User: How can an antibody grip a surface crowded with acidic side chains, yet broken up by arginines and nonpolar patches? That is the problem at this site on catechol 2,3-dioxygenase from Bacillales.

Target: MIDLERLNHLTVATRNLDEAKHFYSEVLRFKELARPPFKSKGVWYDLGEQQLHVVENPYSETLRANGINSLEGHFSIWVKSYGKTLQWLEEAGIEYEAEPDSAAGFSQIYILDRDNNVIEFAAQSKN

Starting antibody Fv: VH: QVQLVQSGAEVKKPGASVKVSCKAFGYNFTRRAIHWVRQAPGQGLEWVGWINPKSGKTNYAQKFQGRVTMTRDTSISTAYMELSRLRSDDTAVYYCARYNYFDTAFDIWGQGTMVTVSS VL: DIQMTQSPSSVSASVGDRVTIACRASESIGKRLNWYQQRPGKAPQLLIYAAYRLQSGVPSRFSGSGSGTDFTLTINSLQPEDFATYYCQQYAKPPYTFGGGTKLEIK

Predicted structure:
């Protein structure tokens, strides 16, 4: 039996690492982590107890052309406030789709990165 | 092809209002904010404000607060800027521009609409 | 409001020259600065965002640098099509103000 412990990290592909770093580091203000000197190009971000890994692979089959779609493969990050997150996205001019009363029992906000990777922000309350 | 197409030139008298349209082509209009920027003849660029086409939320430069109204009609992918109580120093070319939040910049501009305010 | 000051207001140069345009913010804006080119009678076009990042399709003779309050646009090996007015713009906070422009005239 596989005896699971917890999620370690998530990986997404990007066509251009330098442009992805601008979005994740400067626009979203995610905290960069030290990354070992792998041969591949990439960047690591702190998501609290887990990490987001972004790998430059312009030929990745996971790169998509569609818009925001919660049925596509994605990752979700807990945020402390649904309302403050929406307000921040509005002021930053970032496109989003919001589901304040998801059937899952929490609020959800979906955005895209530059490569159309779907990012979800989840909140326990609509505050 | 992604583009913004604006309504034609307008001549107005002081005290009137003008409403400029900006129609988006080649992308999903609701996904990107529209900013408005004006340029008086022979002068530089001046930021007027933005509208979020999905939510309808707006933000105006203080100078225009109370005189400018930005709206949109998502069914025809069109943003509008209305400026009331026009004065001669409102004579300018008015541009709409798409905000690309990945670049944090205006990546697509309309061709501009000349508004002339004269008695 | 953050004031953006450009210098010089105009410059004359020859094809092949290196031209440098300065932009100063009234307070620190980090790297939150864009450069636009406006050819006569045309709408502005994005050249550089985030102080140094070239927009897709912009020739490599254009470069940007700076952080905080002092920024520079450099054109290496000036071409006839570079005859235009150049504007910096801050995006740190509304209103998203522009510099007064630098008119580049080719001799």
């Amino acid at each position: 039996m596989i005896d699971l412990e917890r999620l370690n990290h998530l990986t997404v592909a990007t066509r251009n690492l330098d442009e992805a770093k601008h979005f994740y580091s400067e626009v979203l203000r995610f905290k960069e982590l030290a990354r070992p000197p792998f041969k591949s190009k990439g960047v690591w971000y702190d998501l609290g107890e887990q990490q987001l890994h972004v790998v430059e692979n312009p030929y990745s089959e996971t790169l998509r052309a569609n818009g925001i779609n919660s049925l596509e493969g994605h990752f979700s990050i807990w945020v402390k406030s649904y309302g403050k997150t929406l307000q921040w996205l509005e002021e930053a001019g970032i496109e989003y789709e919001a589901e304040p009363d998801s059937a899952a029992g929490f609020s959800q906000i979906y955005i895209l990165d530059r490569d159309n990777n779907v990012i979800e922000f989840a909140a326990q309350s609509k505050n | 092809q992604v583009q913004l197409v604006q309504s034609g030139a307008e001549v107005k008298k002081p005290g009137a209002s003008v409403k400029v349209s900006c129609k988006a082509f080649g992308y999903n209009f609701t996904r990107r904010a529209i900013h408005w920027v004006r340029q008086a003849p022979g002068q530089g660029l001046e930021w007027v404000g933005w509208i979020n086409p999905k939510s309808g939320k707006t933000n105006y430069a203080q100078k225009f607060q109370g005189r400018v109204t930005m709206t949109r009609d998502t069914s025809i992918s069109t943003a509008y800027m209305e400026l009331s109580r026009l004065r001669s120093d409102d004579t300018a070319v008015y541009y709409c521009a798409r905000y690309n939040y990945f670049d944090t910049a205006f990546d697509i501009w309309g061709q501009g609409t000349m508004v002339t305010v004269s008695s | 409001d953050i004031q953006m000051t450009q210098s010089p207001s105009s410059v004359s140069a020859s094809v092949g020259d290196r031209v440098t345009i300065a932009c100063r913010a009234s307070e620190s804006i980090g790297k939150r600065l864009n450069w636009y080119q406006q050819r006569p009678g045309k709408a502005p076009q994005l050249l550089i965002y985030a102080a140094y990042r070239l927009q897709s399709g912009v020739p490599s003779r254009f470069s940007g640098s700076g952080s905080g309050t002092d920024f520079t646009l450099t054109i290496n090996s000036l071409q006839p099509e570079d005859f235009a007015t150049y504007y910096c713009q801050q995006y740190a906070k509304p209103p998203y103000t522009f510099g007064g422009g630098t008119k580049l005239e080719i001799k």

Advisor: It has to make up for the water it strips from charged groups while fitting the surface between them. Every structure and binding outcome here is computed, not measured. H: and L: mark the binder's heavy and light chains, each numbered sequentially, and target residues have no prefix.

User: What happens in the first round, with H:R32F and L:Y91L?

Advisor: The pair is predicted to bind far worse than the start. H:Arg32 in CDR-H1 forms a salt bridge with Glu95, which phenylalanine cannot do, while L:Tyr91 in CDR-L3 only grazes His22. The variant cannot be placed reliably, so its contacts are unknown.

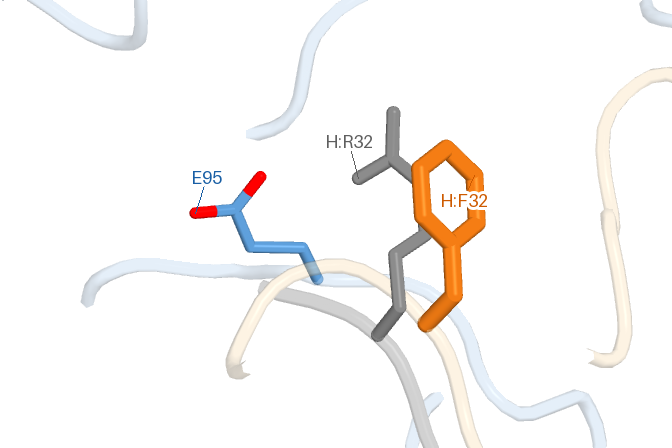
H:R32F near Glu95, with the old side chain gray, the new one orange and target residues blue. Only one of the repeated predictions is pictured each time, with dashes for its possible hydrogen bonds; a bond that most other predictions lack is treated as absent in the text.

User: And the replacement L:G30E?

Advisor: Computed binding goes up, making this the current lead. The CDR-L1 glycine has no stable contact, whereas glutamate forms a salt bridge with Arg29 in a target loop. L:Arg32 also gains a hydrogen bond to the Glu26 backbone. An acid probably suits this spot because L:Arg32 and Arg29 put two positive charges close together.

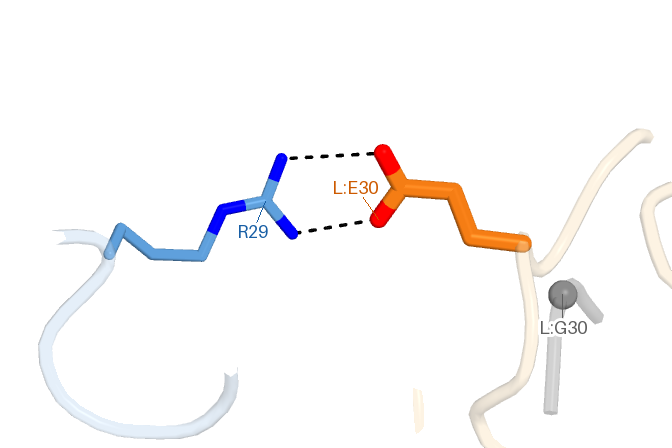
L:G30E with the target's Arg29.

User: What about H:F102Y with H:F106L, both in CDR-H3?

Advisor: That scores far below the current lead. Tyrosine keeps the ring's contacts with Phe23, Asp113 and Arg114, reaches Leu112 and adds backbone hydrogen bonds. Neither residue at H:106 holds a target contact. Elsewhere, H:Arg32 loses Glu95 and H:Tyr99 loses Gly93, suggesting a shift in the loops.

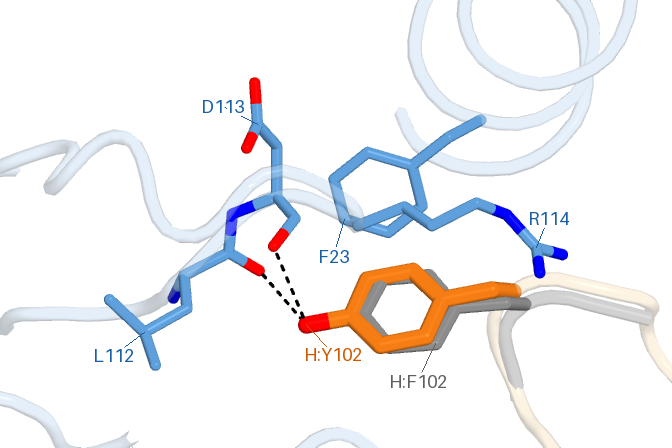
H:F102Y among Phe23, Leu112, Asp113 and Arg114.

User: How do H:F102V and L:Y49T fare?

Advisor: The predicted effect is strongly negative, and no dependable binding arrangement emerges. Valine may be too short to replace the ring against Phe23, Asp113 and Arg114. However, the framework residue L:Tyr49, which brushes His22, shrinks too, so the blame cannot be divided.

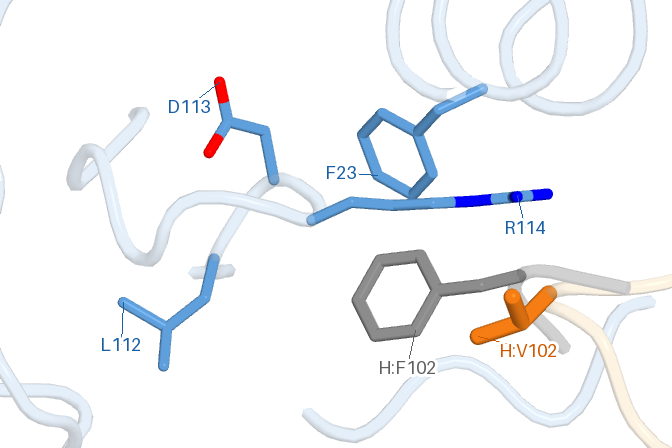
H:F102V with Phe23, Leu112, Asp113 and Arg114.

User: What comes of H:Y101P and L:K31I?

Advisor: This design is predicted to bind better and becomes the current lead. In CDR-H3, proline keeps the tyrosine's contacts with Gly93 and Ile94 but gives up Phe23 and Glu95, and the H:Arg32 salt bridge goes too. In CDR-L1, isoleucine rests against Glu26, where lysine has no lasting contact. A stiffer loop or the new packing could outweigh the losses.

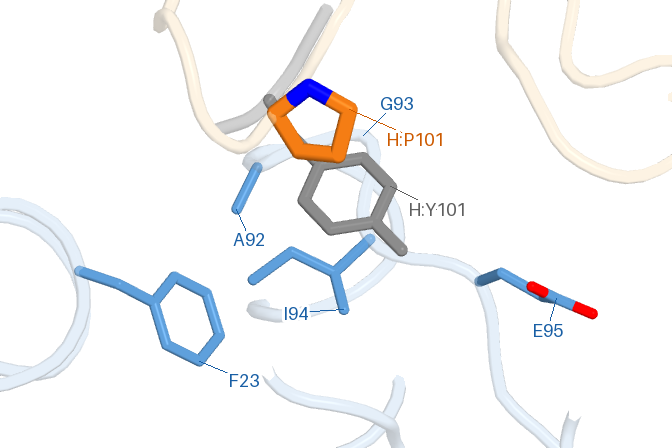
H:Y101P beside Phe23 and the stretch from Ala92 to Glu95.

User: And a round with H:K57R, H:F102Y and H:A105G?

Advisor: Computed binding drops sharply, and the contacts don't explain why. Arginine in CDR-H2 lies against Glu90 as lysine does, tyrosine adds packing and a hydrogen bond at Leu112, and H:105 has no stable contact either way. Glycine might loosen CDR-H3.

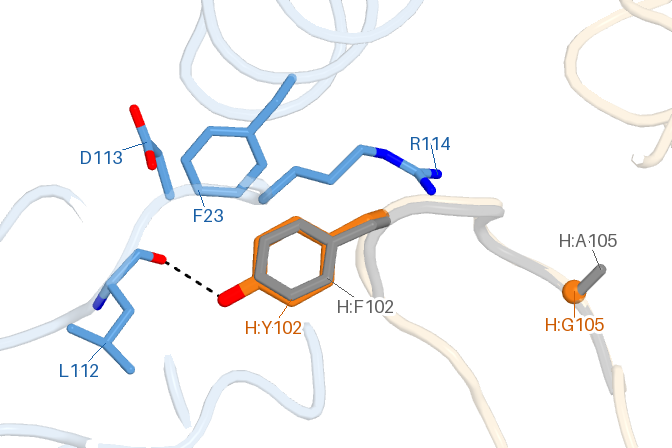
H:F102Y and H:A105G, with Phe23, Leu112, Asp113 and Arg114.

User: What do H:A33Q, H:N100D and H:D103V do?

Advisor: Together they score above the current lead, and all three carry forward. Unlike alanine, glutamine in CDR-H1 engages the target, hydrogen-bonding to the Glu90 backbone and lying against Gly93. In CDR-H3, H:100 still has no regular partner, and valine trades a salt bridge with Arg114 for faint contact with it and His22. Meanwhile Glu26 gains a hydrogen bond from L:Tyr52 and a salt bridge from L:Arg53. The new bonds plausibly repay the lost one, though no single replacement can take credit.

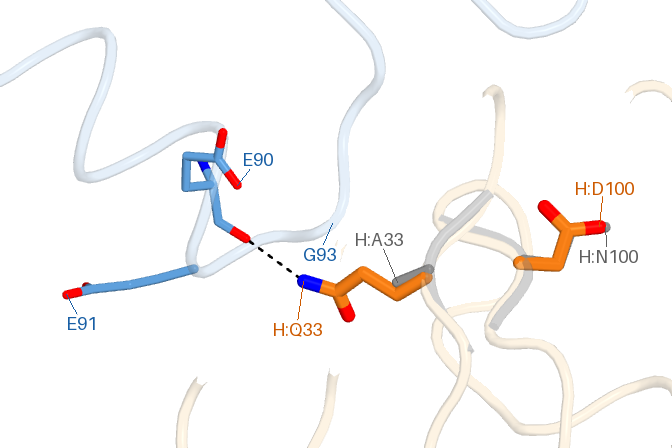
H:A33Q and H:N100D, with Glu90, Glu91 and Gly93.

User: How about H:N52K, L:E30Y and L:R32T?

Advisor: By the model, this variant is far less likely to bind. Lysine in CDR-H2 forms a salt bridge with Glu90, asparagine's hydrogen-bond partner, but H:Gln33 and H:Trp50 lose their hold there. Tyrosine swaps the Arg29 salt bridge for a hydrogen bond to Glu26, and threonine removes the like charge near Arg29 without making a contact. Crowding at Glu90 or the lost bridge could be responsible.

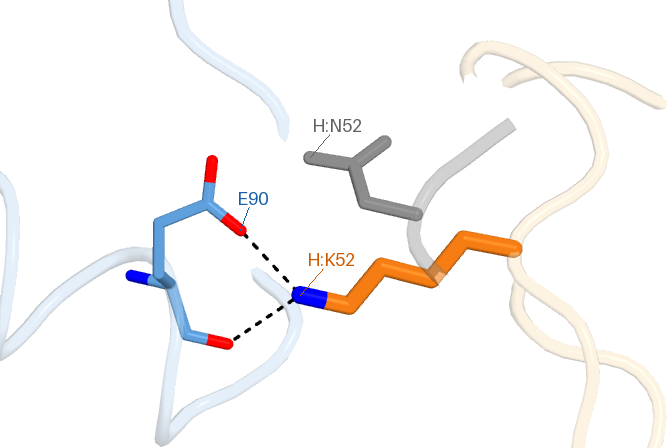
H:N52K beside Glu90.

User: What follows from H:Y99L, H:P101L and L:Y49N?

Advisor: Predicted binding is much worse. In the current lead, H:Tyr99 and H:Pro101 cover Gly93, the proline also meets Ile94, and L:Tyr49 leans on His22. These rings may supply a fit that the replacements lack, but the modelled complex is too uncertain to show it.

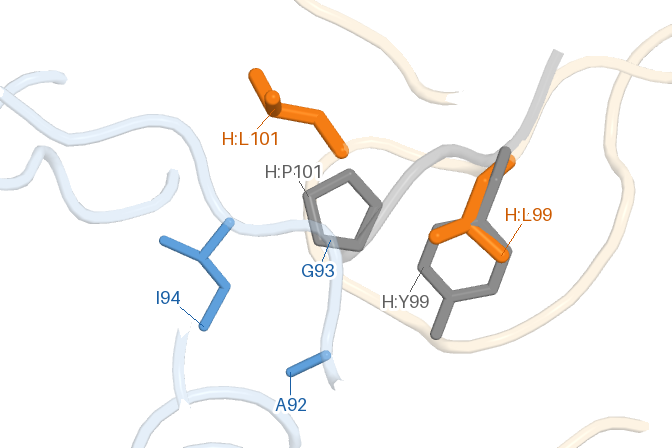
H:P101L and H:Y99L, with Ala92, Gly93 and Ile94.

User: And H:F102Y alone?

Advisor: The predicted effect is neutral, so phenylalanine stays. Tyrosine keeps the existing contacts and adds packing and a backbone hydrogen bond at Leu112, perhaps just repaying the cost of taking its hydroxyl out of water. The earlier drops with this replacement therefore probably involve its companions, although the backgrounds differ.

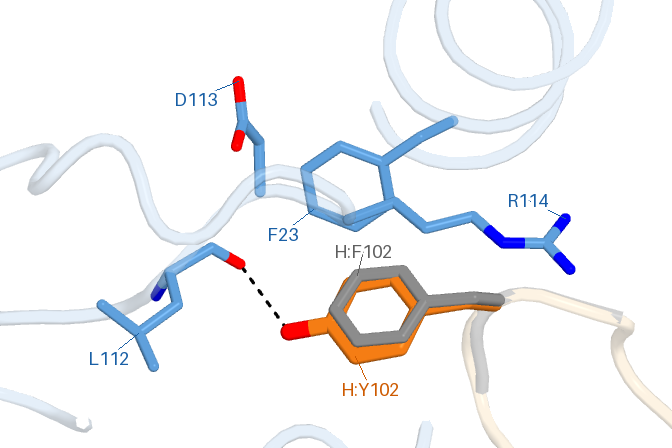
H:F102Y against Phe23, Leu112, Asp113 and Arg114.

User: What happens with H:N52R and L:R53Y?

Advisor: Computed binding goes down. Arginine at H:52 bridges to Glu90 and Glu95, but H:Gln33, H:Trp50 and H:Ser55 all lose Glu90, again suggesting that a long side chain disrupts this cluster. In CDR-L2, tyrosine sits against Asp18 and His22 but lacks arginine's Glu26 salt bridge and its hydrogen bond to the Asp18 backbone.

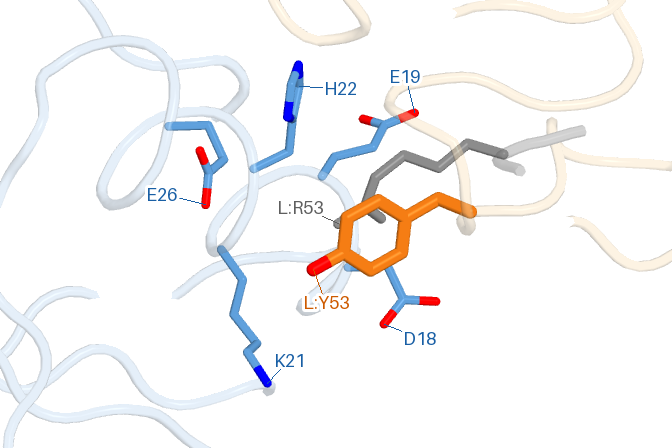
L:R53Y with Asp18, Glu19, Lys21, His22 and Glu26.

User: And H:Y99N with L:R53N?

Advisor: They score far below the current lead. Asparagine at H:99 leaves Gly93 and merely skims Ala92. At L:53 it gives up His22 and Glu26 and hardly reaches Asp18. H:Thr104 also loses its packing against His22, and L:Tyr52 its bond to Glu26. Both asparagines seem too short for these positions.

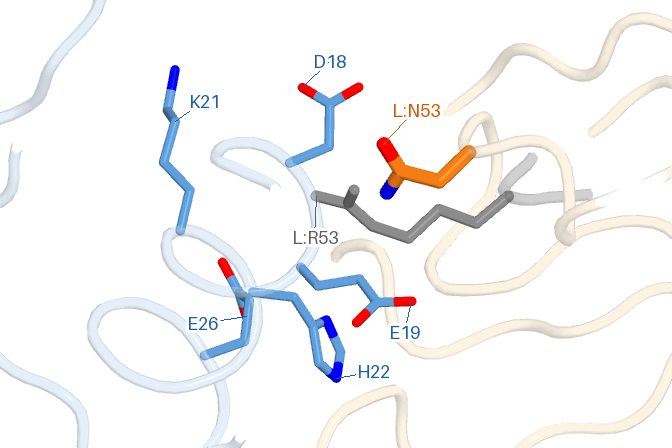
L:R53N with Asp18, Glu19, Lys21, His22 and Glu26.

User: What about H:F102Y with L:Y52F?

Advisor: Predicted binding is about the same, and the current lead stands. Tyrosine again adds Leu112, while phenylalanine in CDR-L2 loses the hydrogen bond to Glu26. That bond appears dispensable, at least in this pairing.

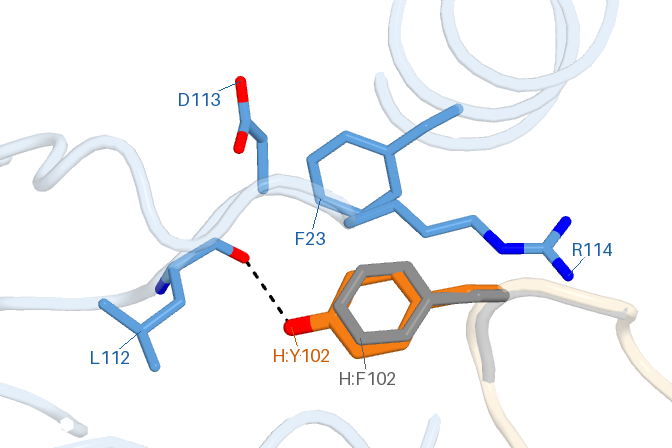
H:F102Y alongside Phe23, Leu112, Asp113 and Arg114.

User: How does L:R32D fare?

Advisor: It scores roughly level with the current lead and is not kept. Aspartate turns a like-charge encounter with Arg29 into a salt bridge, which looks favorable. Possibly a second acid adds little once L:Glu30 already pairs with that arginine.

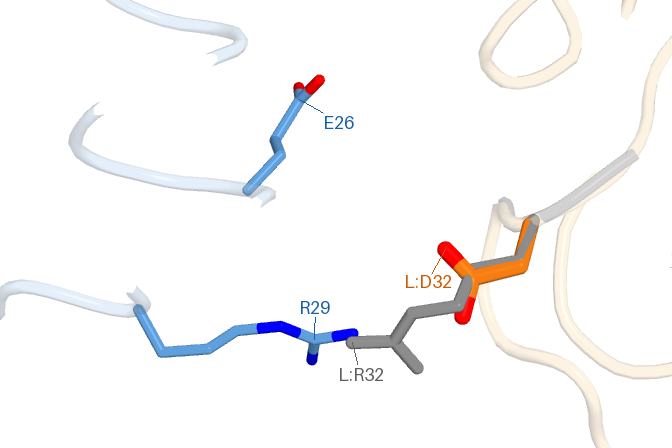
L:R32D with Glu26 and Arg29.

User: Which design is best overall, and what does this target want?

Advisor: The best carries H:A33Q, H:N100D, H:Y101P, H:D103V, L:G30E and L:K31I, and is predicted to bind far better than the start, with a confidently modelled interface.

Final design: VH: QVQLVQSGAEVKKPGASVKVSCKAFGYNFTRRQIHWVRQAPGQGLEWVGWINPKSGKTNYAQKFQGRVTMTRDTSISTAYMELSRLRSDDTAVYYCARYDPFVTAFDIWGQGTMVTVSS VL: DIQMTQSPSSVSASVGDRVTIACRASESIEIRLNWYQQRPGKAPQLLIYAAYRLQSGVPSRFSGSGSGTDFTLTINSLQPEDFATYYCQQYAKPPYTFGGGTKLEIK

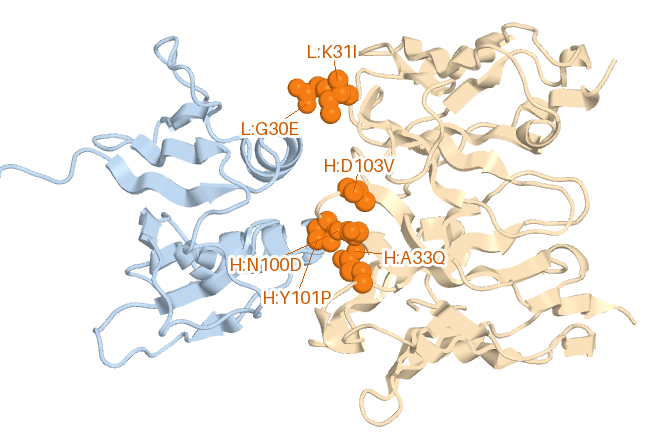
The whole final complex, with the target pale blue, the binder pale orange and side chains that differ from the start as orange spheres.

The predictions favor compact hydrogen-bonding residues at H:52 and H:55 for Glu90, supported by H:Gln33, H:Trp50 and H:Lys57. Positive charges at H:31 and H:54 meet Glu95 and Glu97. Tyrosine at H:99 and proline at H:101 cover the Gly93 loop, and either phenylalanine or tyrosine at H:102 fits against Phe23, Asp113 and Arg114. Along the target's helix, H:Thr104 and L:Tyr49 hold His22 while L:Arg53 spans Asp18 to Glu26. An acid at L:30, facing Arg29, gives the only predicted gain traced to a single replacement.

The predictions disfavor long cations at H:52, loss of the aromatic rings at H:99, H:102 and L:49, and loss of arginine at L:53, though each warning rests on combined replacements. They also suggest that an extra salt bridge or hydrogen bond is worth little when neighboring contacts are lost along the way.